Mutations in a nanobody designed against a Bacillota DNA methyltransferase

The target was methylated-DNA--protein-cysteine methyltransferase from a Bacillota bacterium.

Target sequence: MDRVFLSALESPVGTLRLASTSGGLVKVSLPAEGENGFLAWLALRFPGADLVCSSDENGEFHRQLEEYFQGSRTAFDCRVKVAGSAFTRQVLEETRRIPFGGTASYGEVAAAIGQPLAARAVGRALAANPLPIIIPCHRVIGKGGSLVGFGGGLVLKGWLLAHERRVLYGQPT

Starting nanobody, numbered sequentially along the chain: QVQLQESGGGLVQPGGSLRLSCAASGSTSSILLQGWYRQPPGKQREWVATIFSDDLTFYADSVKGRFAISRDNAKNTVYLQMNDLKPEDTAVYYCNALAGIRESWGQGTQVTVSS

In silico complex, binder last:
């Protein structure tokens, strides 16, 4: 039986919902997913889990996300636990290497993991990313500079990319 | 590499309008986003607006409703239409472009709003 700690964080992009275990952060739910989507995801991945609401247990994840949105953090070093195929984990790990304020194409991620013909599969793996923002799938874009897709919608993807540029090169007043 | 050149700055009275241009040259086909930043006299550089290749736009609160960013792909040029200008809009305006992890900056164009 797993114990899963749940909390919510208010942010400039709306309410984020977090789930963690003793092994680390396992889910960040974007605002468009809603509470029902968050709970449905947990039911599928942690059936029968003891769900405990606790901001204290998720305090470090809250702090790092708050710092990200405030512009004082450009990289996450909190502990995460991501389940999935070897291919999915490779994609997410390579995605973590994309620097704050930068981007890579789906094809570039595919090439970097040794599977240069797998750009569509990379897209599918990123669509299933349980830890958006923390694992920065918003930094992966189409060839030619297009946004293509994002689990939280293209407006949120654009906002995150623009936010990172604002932090690097200028502070909103 | 992408090279950027701003133009269109100048002196204008409060309530007036200017249009800034940012012409891009070089390897422009992979630009994801372009933006405008400004550095007021004696202050830190601040963000003004961003436009994505998909025409999605974002604005700083201080300029929202008064400024409009747009793009002409045939000319590889991004514009900043500045309306209802105020003295606090006085700054050197810089354009910026991002392609991958590479960024480019223009040289800047002065905007002065003064009676």
């Amino acid at each position: 039986m797993d114990r899963v700690f749940l909390s919510a964080l208010e942010s400039p992009v709306g309410t984020l919902r977090l789930a963690s275990t003793s092994g680390g952060l396992v889910k960040v739910s974007l605002p468009a997913e809603g509470e029902n989507g968050f709970l449905a995801w947990l039911a599928l991945r942690f059936p029968g889990a003891d769900l405990v609401c606790s901001s204290d247990e998720n305090g470090e994840f809250h702090r790092q996300l708050e710092e990200y949105f405030q512009g004082s953090r450009t990289a996450f070093d909190c502990r995460v636990k991501v389940a999935g195929s070897a291919f999915t984990r490779q994609v997410l790990e390579e995605t973590r290497r994309i620097p704050f304020g930068g981007t890579a194409s789906y094809g570039e991620v595919a090439a970097a993991i040794g599977q240069p013909l797998a750009a569509r599969a990379v897209g599918r793996a990123l669509a299933a990313n349980p830890l958006p923002i923390i694992i920065p799938c918003h930094r992966v874009i189409g060839k030619g500079g297009s946004l293509v897709g994002f689990g939280g919608g293209l407006v949120l993807k654009g906002w995150l990319l623009a936010h990172e540029r604002r932090v690097l090169y200028g502070q909103p007043t | 590499q992408v090279q950027l050149q701003e133009s269109g700055g100048g002196l204008v009275q409060p309530g007036g309008s200017l249009r800034l241009s940012c012409a891009a040259s070089g390897s422009t086909s992979s630009i994801l986003l372009q933006g405008w930043y400004r550095q007021p006299p004696g202050k830190q550089r601040e963000w003004v607006a961003t436009i994505f290749s998909d025409d999605l736009t974002f604005y700083a609160d201080s300029v929202k409703g008064r400024f409009a960013i747009s793009r002409d792909n045939a000319k590889n040029t991004v514009y900043l239409q500045m309306n209802d200008l105020k003295p606090e809009d006085t700054a050197v305006y810089y354009c910026n472009a991002l392609a991958g992890i590479r960024e480019s900056w223009g040289q800047g164009t002065q905007v002065t709003v003064s009676s």

All structures and the effect of every mutation were inferred from computational predictions, not measured.

In round 1, the starting nanobody served as the template for p.Ser29Phe, in CDR1, where serine only grazed target Gly144. Computed binding went down. Phenylalanine also only grazed Gly144. Elsewhere, binder Phe58 gained contact with target Ala162, but framework Tyr37 lost target Gly170, and framework Arg45 lost its hydrogen bond to the target Tyr169 backbone. These distant losses may explain the result, and the template was kept.

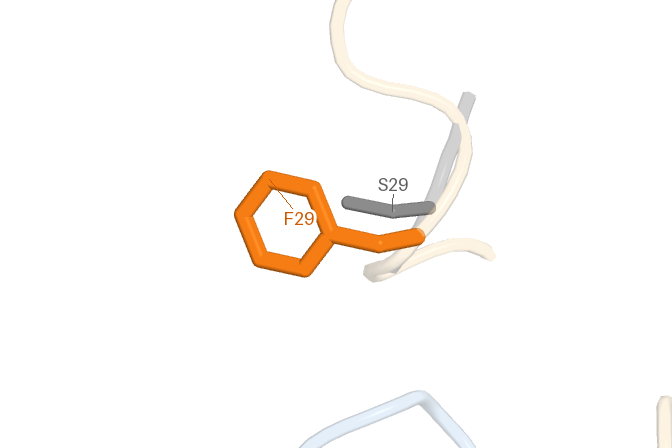
Close-up of p.Ser29Phe, with the old side chain in gray and the new in orange; target residues, otherwise blue, are too distant to be drawn. Dashes in these pictures mark polar contacts in a single prediction; the text follows the consensus of the predictions, so the two can differ.

Round 2 introduced p.Glu103Asp in CDR3, where glutamate lay against target Tyr169 and hydrogen-bonded to it. The mutation was predicted to boost binding and entered the template. Aspartate preserved those interactions and added a salt bridge to target Arg165, while binder Phe58 picked up target Ala162. The shorter side chain probably placed its carboxylate where it could engage both arginine and tyrosine.

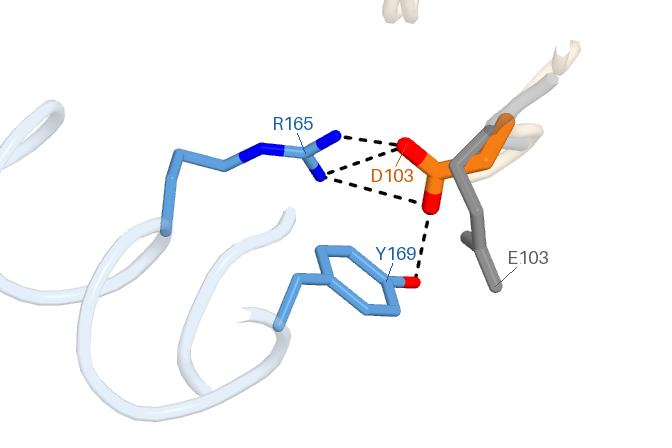
Close-up of p.Glu103Asp with target Arg165 and Tyr169.

Round 3 combined p.Leu33Trp/p.Asp103Val. Leu33 of CDR1 had rested on target Arg165, and binder Asp103 had engaged both that arginine and Tyr169. Computed binding fell sharply, and the pair was discarded. No reliable binding pose emerged. Tryptophan may have crowded the arginine, and valine could not form the salt bridge, but their effects could not be separated.

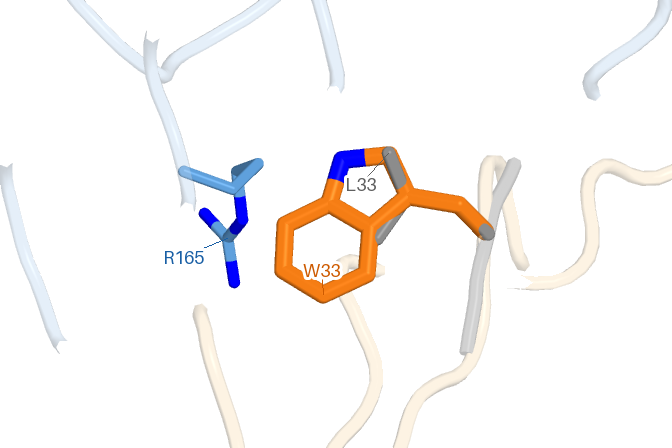
The p.Leu33Trp mutation, overlaid on the template's pose, with target Arg165.

In round 4, p.Phe58Met replaced a CDR2 ring that covered Gly158, Trp159 and Ala162 on a target helix. The change was computed to be strongly unfavorable, so phenylalanine stayed. Methionine still reached Gly158 and Trp159 but missed Ala162. A flexible chain probably covered the shallow surface left by glycine and alanine less well than a flat ring did.

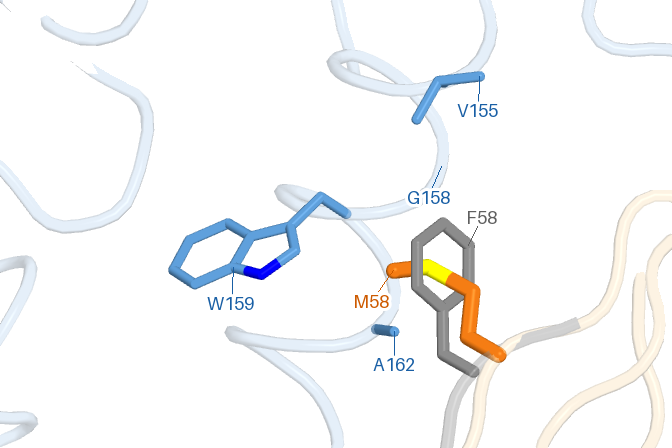
The site of p.Phe58Met beside target Val155, Gly158, Trp159 and Ala162.

Round 5 tested p.Leu98Arg in CDR3, at a leucine that leaned on target Arg165. It was predicted to diminish binding greatly and was not retained. The variant could not be placed on the target with confidence, leaving its contacts unknown. A positive charge beside Arg165, together with the loss of leucine's nonpolar shape, was a plausible cause.

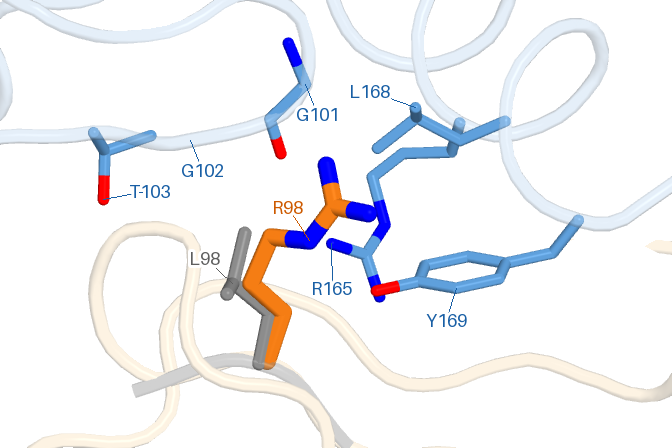
The p.Leu98Arg mutation, overlaid on the template's pose, with target Gly101, Gly102, Thr103, Arg165, Leu168 and Tyr169.

In round 6, p.Asp103Tyr replaced the binder aspartate that paired with target Arg165 and hydrogen-bonded to Tyr169. Computed binding went down steeply, and the template kept aspartate. The prediction gave no dependable pose. Tyrosine lacked the charge needed for the salt bridge, and its ring may also have been too large for the site.

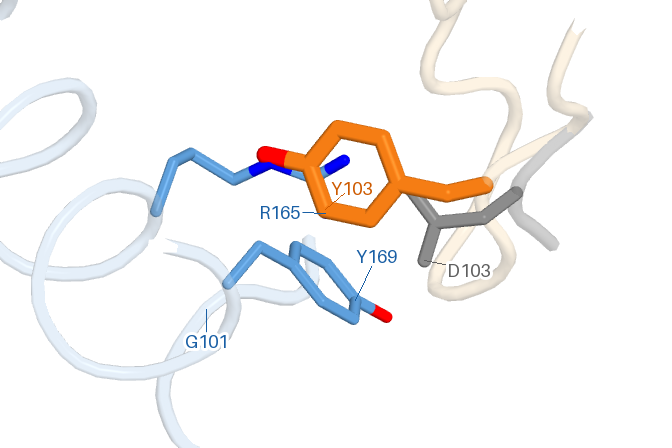
The p.Asp103Tyr mutation, superimposed on the template's pose, with target Gly101, Arg165 and Tyr169.

Round 7 made p.Asp54Leu in CDR2, where aspartate touched Ser146 in a target loop and hydrogen-bonded to the backbone of neighboring Leu147. This was computed to be highly unfavorable and was dropped. Leucine made no persistent contact with the target. Although similar in shape to aspartate, its side chain could not accept a hydrogen bond, which likely removed an anchor on this loop.

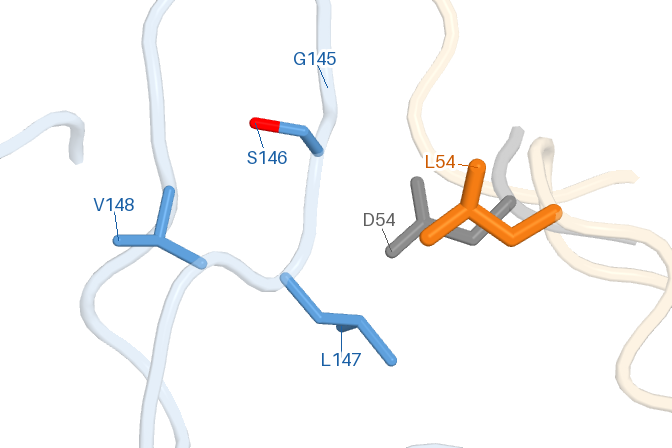
Close-up of p.Asp54Leu with target Gly145, Ser146, Leu147 and Val148.

Round 8 applied p.Phe58Leu to the binder ring spanning target Gly158, Trp159 and Ala162. A large fall in computed binding followed, leaving the template unchanged. Leucine held only Gly158. Nearby, binder Leu56 gained target Leu147, while binder Asp54 lost its contact with target Ser146. As with methionine, hydrophobicity alone seemed insufficient without the breadth of the ring.

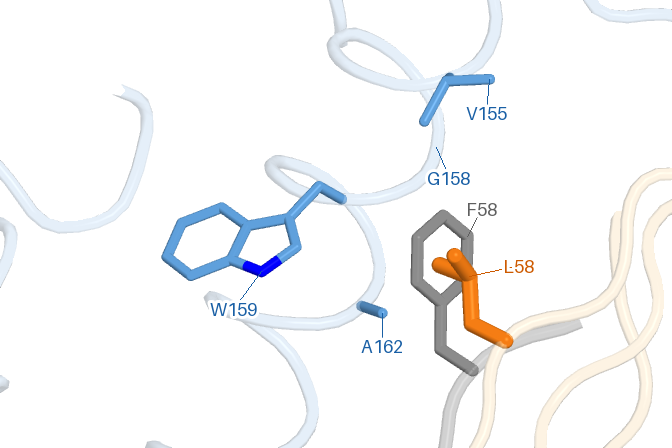
The site of p.Phe58Leu beside target Val155, Gly158, Trp159 and Ala162.

In round 9, p.Leu56Thr altered a CDR2 leucine that sat against Val155 on the target helix. The mutation was predicted to diminish binding and was set aside. Threonine had no stable partner, and binder Asp54 lost both its contact with target Ser146 and its hydrogen bond to Leu147. The smaller, more polar residue probably fell short of the valine and loosened the adjacent part of CDR2.

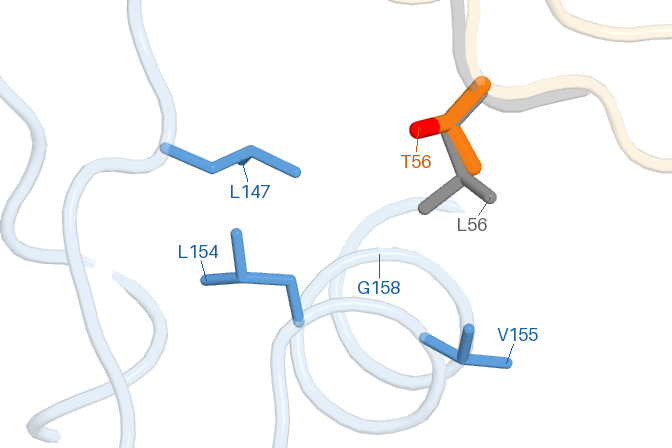
Close-up of p.Leu56Thr with target Leu147, Leu154, Val155 and Gly158.

Round 10 introduced p.Leu98Pro at the CDR3 leucine adjoining target Arg165. Computed binding dropped markedly, and leucine was retained. Proline still touched Arg165, and contacts appeared between binder Ser30 and target Gly144 and between binder Phe52 and target Ala162. The contacts therefore did not explain the loss. Proline's rigid ring and missing amide hydrogen may have strained the CDR3 backbone.

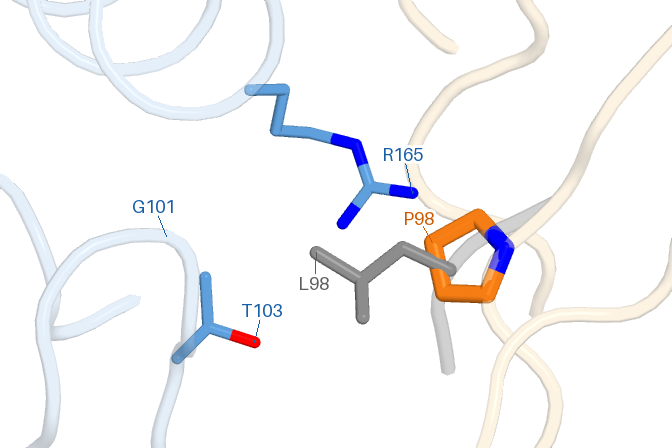
Close-up of p.Leu98Pro with target Gly101, Thr103 and Arg165.

Round 11 tested p.Ile101Trp in CDR3, where isoleucine met Pro99 in a target loop. The substitution was computed to be unfavorable and was not adopted. Tryptophan kept Pro99 and spread onto target Ile98, Thr103 and Ala104. This wider footprint did not account for the decline, although fitting so large a ring may have carried a cost in loop geometry.

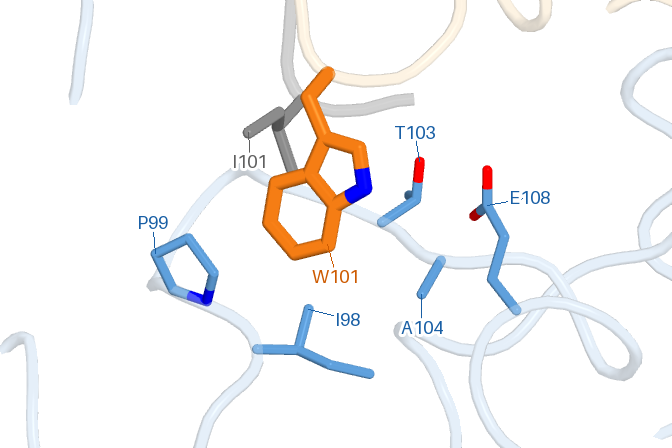
The site of p.Ile101Trp beside target Ile98, Pro99, Thr103, Ala104 and Glu108.

In round 12, p.Ser53Arg replaced a CDR2 serine that touched target Gly145 and hydrogen-bonded to its backbone. Computed binding went up, and the variant, carrying Arg53 along with Asp103, became the template. Arginine lay against Gly145 without the hydrogen bond, so the contacts offered no clear reason for the gain. Its charge or longer reach may have suited the loop surface.

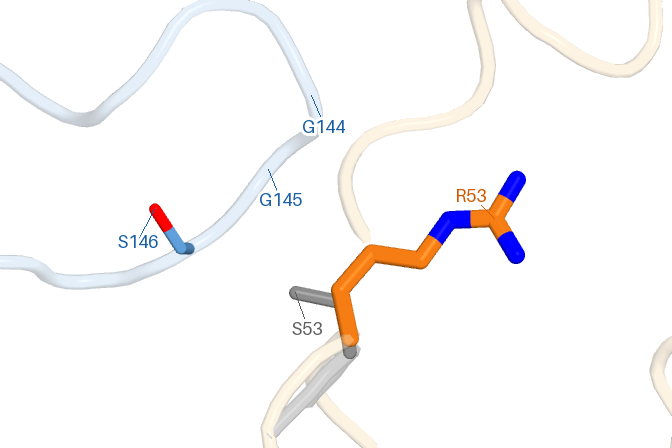
Close-up of p.Ser53Arg with target Gly144, Gly145 and Ser146.

Round 13 made p.Ser30Gly at a CDR1 serine with no lasting target contact. Computed binding was essentially unchanged, and the template kept serine. Glycine brushed target Gly144 and Gly145. Binder Arg53 gained a hydrogen bond to the Gly144 backbone, and the backbone of binder Gly100 gained hydrogen bonds to target Thr103. These additions were perhaps of little value here, or were offset by greater loop flexibility.

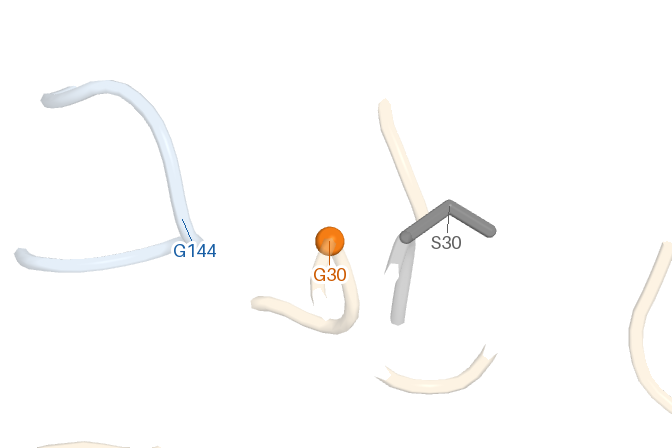
Close-up of p.Ser30Gly with target Gly144.

In round 14, p.Leu56Ile exchanged the binder leucine on target Val155 for its isomer. The exchange was predicted to diminish binding and was not carried forward. Isoleucine contacted target Leu154 instead, while binder Ile101 regained target Pro99, a contact absent from this template. Threonine and isoleucine both branch close to the backbone and both lost Val155, suggesting that leucine's shape mattered at this position.

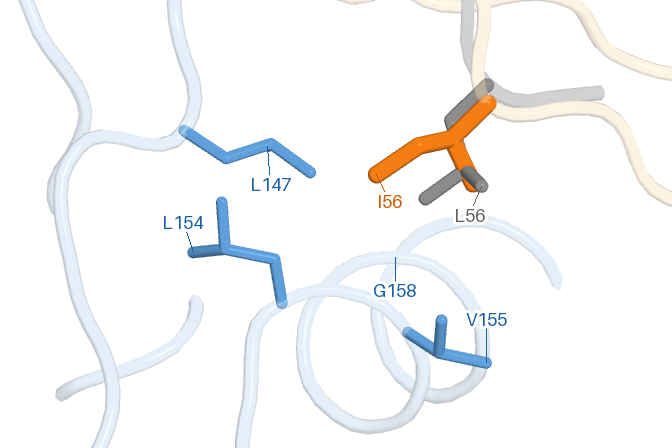
The site of p.Leu56Ile beside target Leu147, Leu154, Val155 and Gly158.

Round 15 introduced p.Asp103Gln at the CDR3 aspartate that engaged target Arg165 and Tyr169. It was computed to be very unfavorable, and the template stood. No trustworthy pose was obtained. Glutamine could form hydrogen bonds but not a salt bridge. Every variant lacking an acid here had lost its defined pose, whereas the original glutamate had supported one, which pointed to a need for negative charge.

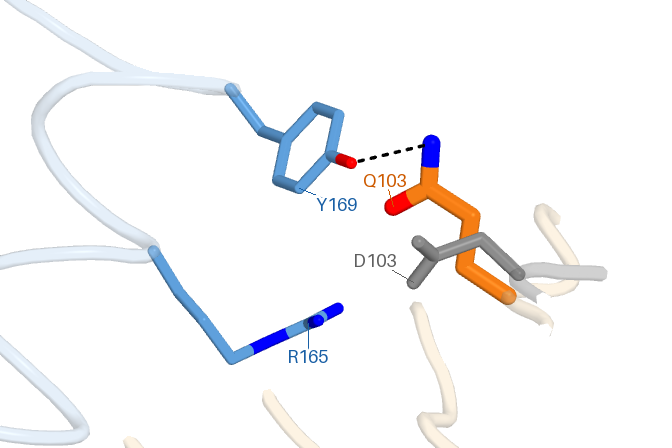
The p.Asp103Gln mutation, laid over the template's pose, with target Arg165 and Tyr169.

Round 16 combined p.Asp54Tyr/p.Phe58Leu in CDR2. The aspartate had touched target Ser146 and Leu147 and hydrogen-bonded to the latter's backbone, while the phenylalanine had covered target Gly158, Trp159 and Ala162. Computed binding went far down, and neither mutation was kept. Tyrosine retained only Ser146, and leucine only Trp159. Because p.Phe58Leu alone had been strongly unfavorable in an earlier template, it could explain much of the drop, and the share due to tyrosine remained unknown.

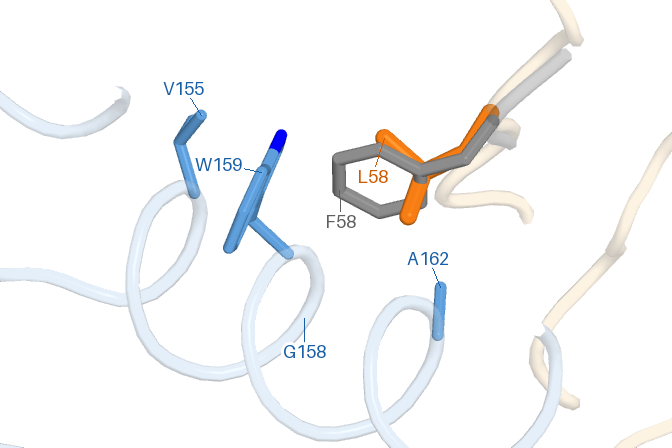
The p.Phe58Leu mutation of the paired variant, with target Val155, Gly158, Trp159 and Ala162.

Round 17 combined p.Leu32Ala/p.Ile101Thr. Leu32 of CDR1 had rested on target Ile141 and Gly145, whereas Ile101 of CDR3 had no consistent partner in this template. The pair was predicted to boost binding and was adopted. Alanine only skimmed target Thr103, Ile141 and Gly145, and threonine settled against target Pro99. Binder Leu98 gained target Gly102, and the backbone of binder Gly100 recovered the hydrogen bonds to target Thr103 seen in the starting design. Smaller side chains may have let CDR3 sit closer to the target loop, but neither mutation could be credited individually.

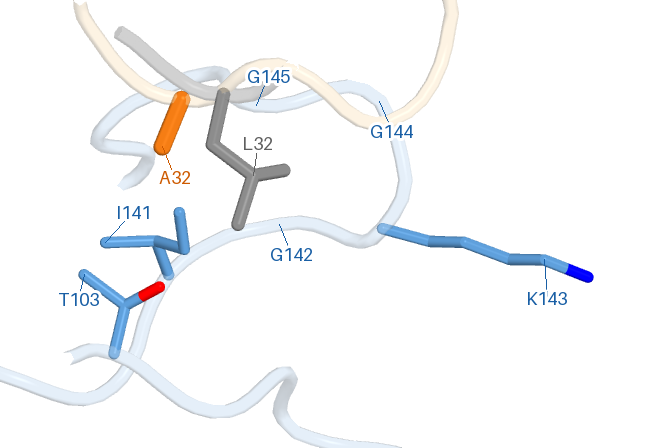
Close-up of p.Leu32Ala with target Thr103, Ile141, Gly142, Lys143, Gly144 and Gly145.

The best design overall carried p.Leu32Ala/p.Ser53Arg/p.Ile101Thr/p.Glu103Asp. Its computed binding was far above that of the starting nanobody, and its interface was predicted with confidence.

Final sequence: QVQLQESGGGLVQPGGSLRLSCAASGSTSSIALQGWYRQPPGKQREWVATIFRDDLTFYADSVKGRFAISRDNAKNTVYLQMNDLKPEDTAVYYCNALAGTRDSWGQGTQVTVSS

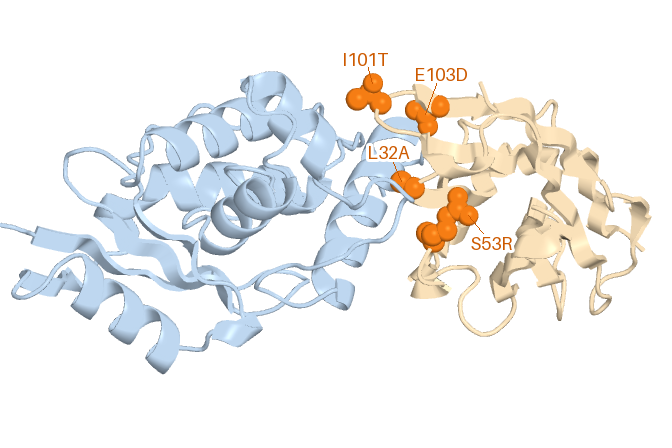
The whole final complex, with the target in pale blue, the binder in pale orange and the side chains that differ from the start as orange spheres.

Taken together, the predictions favored a binder that enclosed target Arg165 and Tyr169. This called for an acid at binder position 103, preferably aspartate, which engaged both. Binder Leu33 and Leu98 flanked the arginine and Asn96 hydrogen-bonded to it, while framework Tyr37, Arg45 and Trp105 surrounded the tyrosine. Along the same helical face, the predictions favored the aromatic ring of binder Phe58 over target Gly158, Trp159 and Ala162, and binder Leu56 against target Val155. Binder Trp47, Thr50 and Phe52 also lined this face but were never varied.

At the target loops, the predictions favored binder Asp54 as a hydrogen-bond partner for the target Leu147 backbone, with arginine rather than serine at binder position 53. They also favored the small binder residues Ala32 and Thr101 as a pair, with the Gly100 backbone bonded to target Thr103. On the binder, they argued against neutral residues at 103, arginine or proline at 98, aliphatic replacements at 58, branching near the backbone at 56, a nonpolar residue at 54, and large rings at 29 or 101, even where a ring touched more of the target.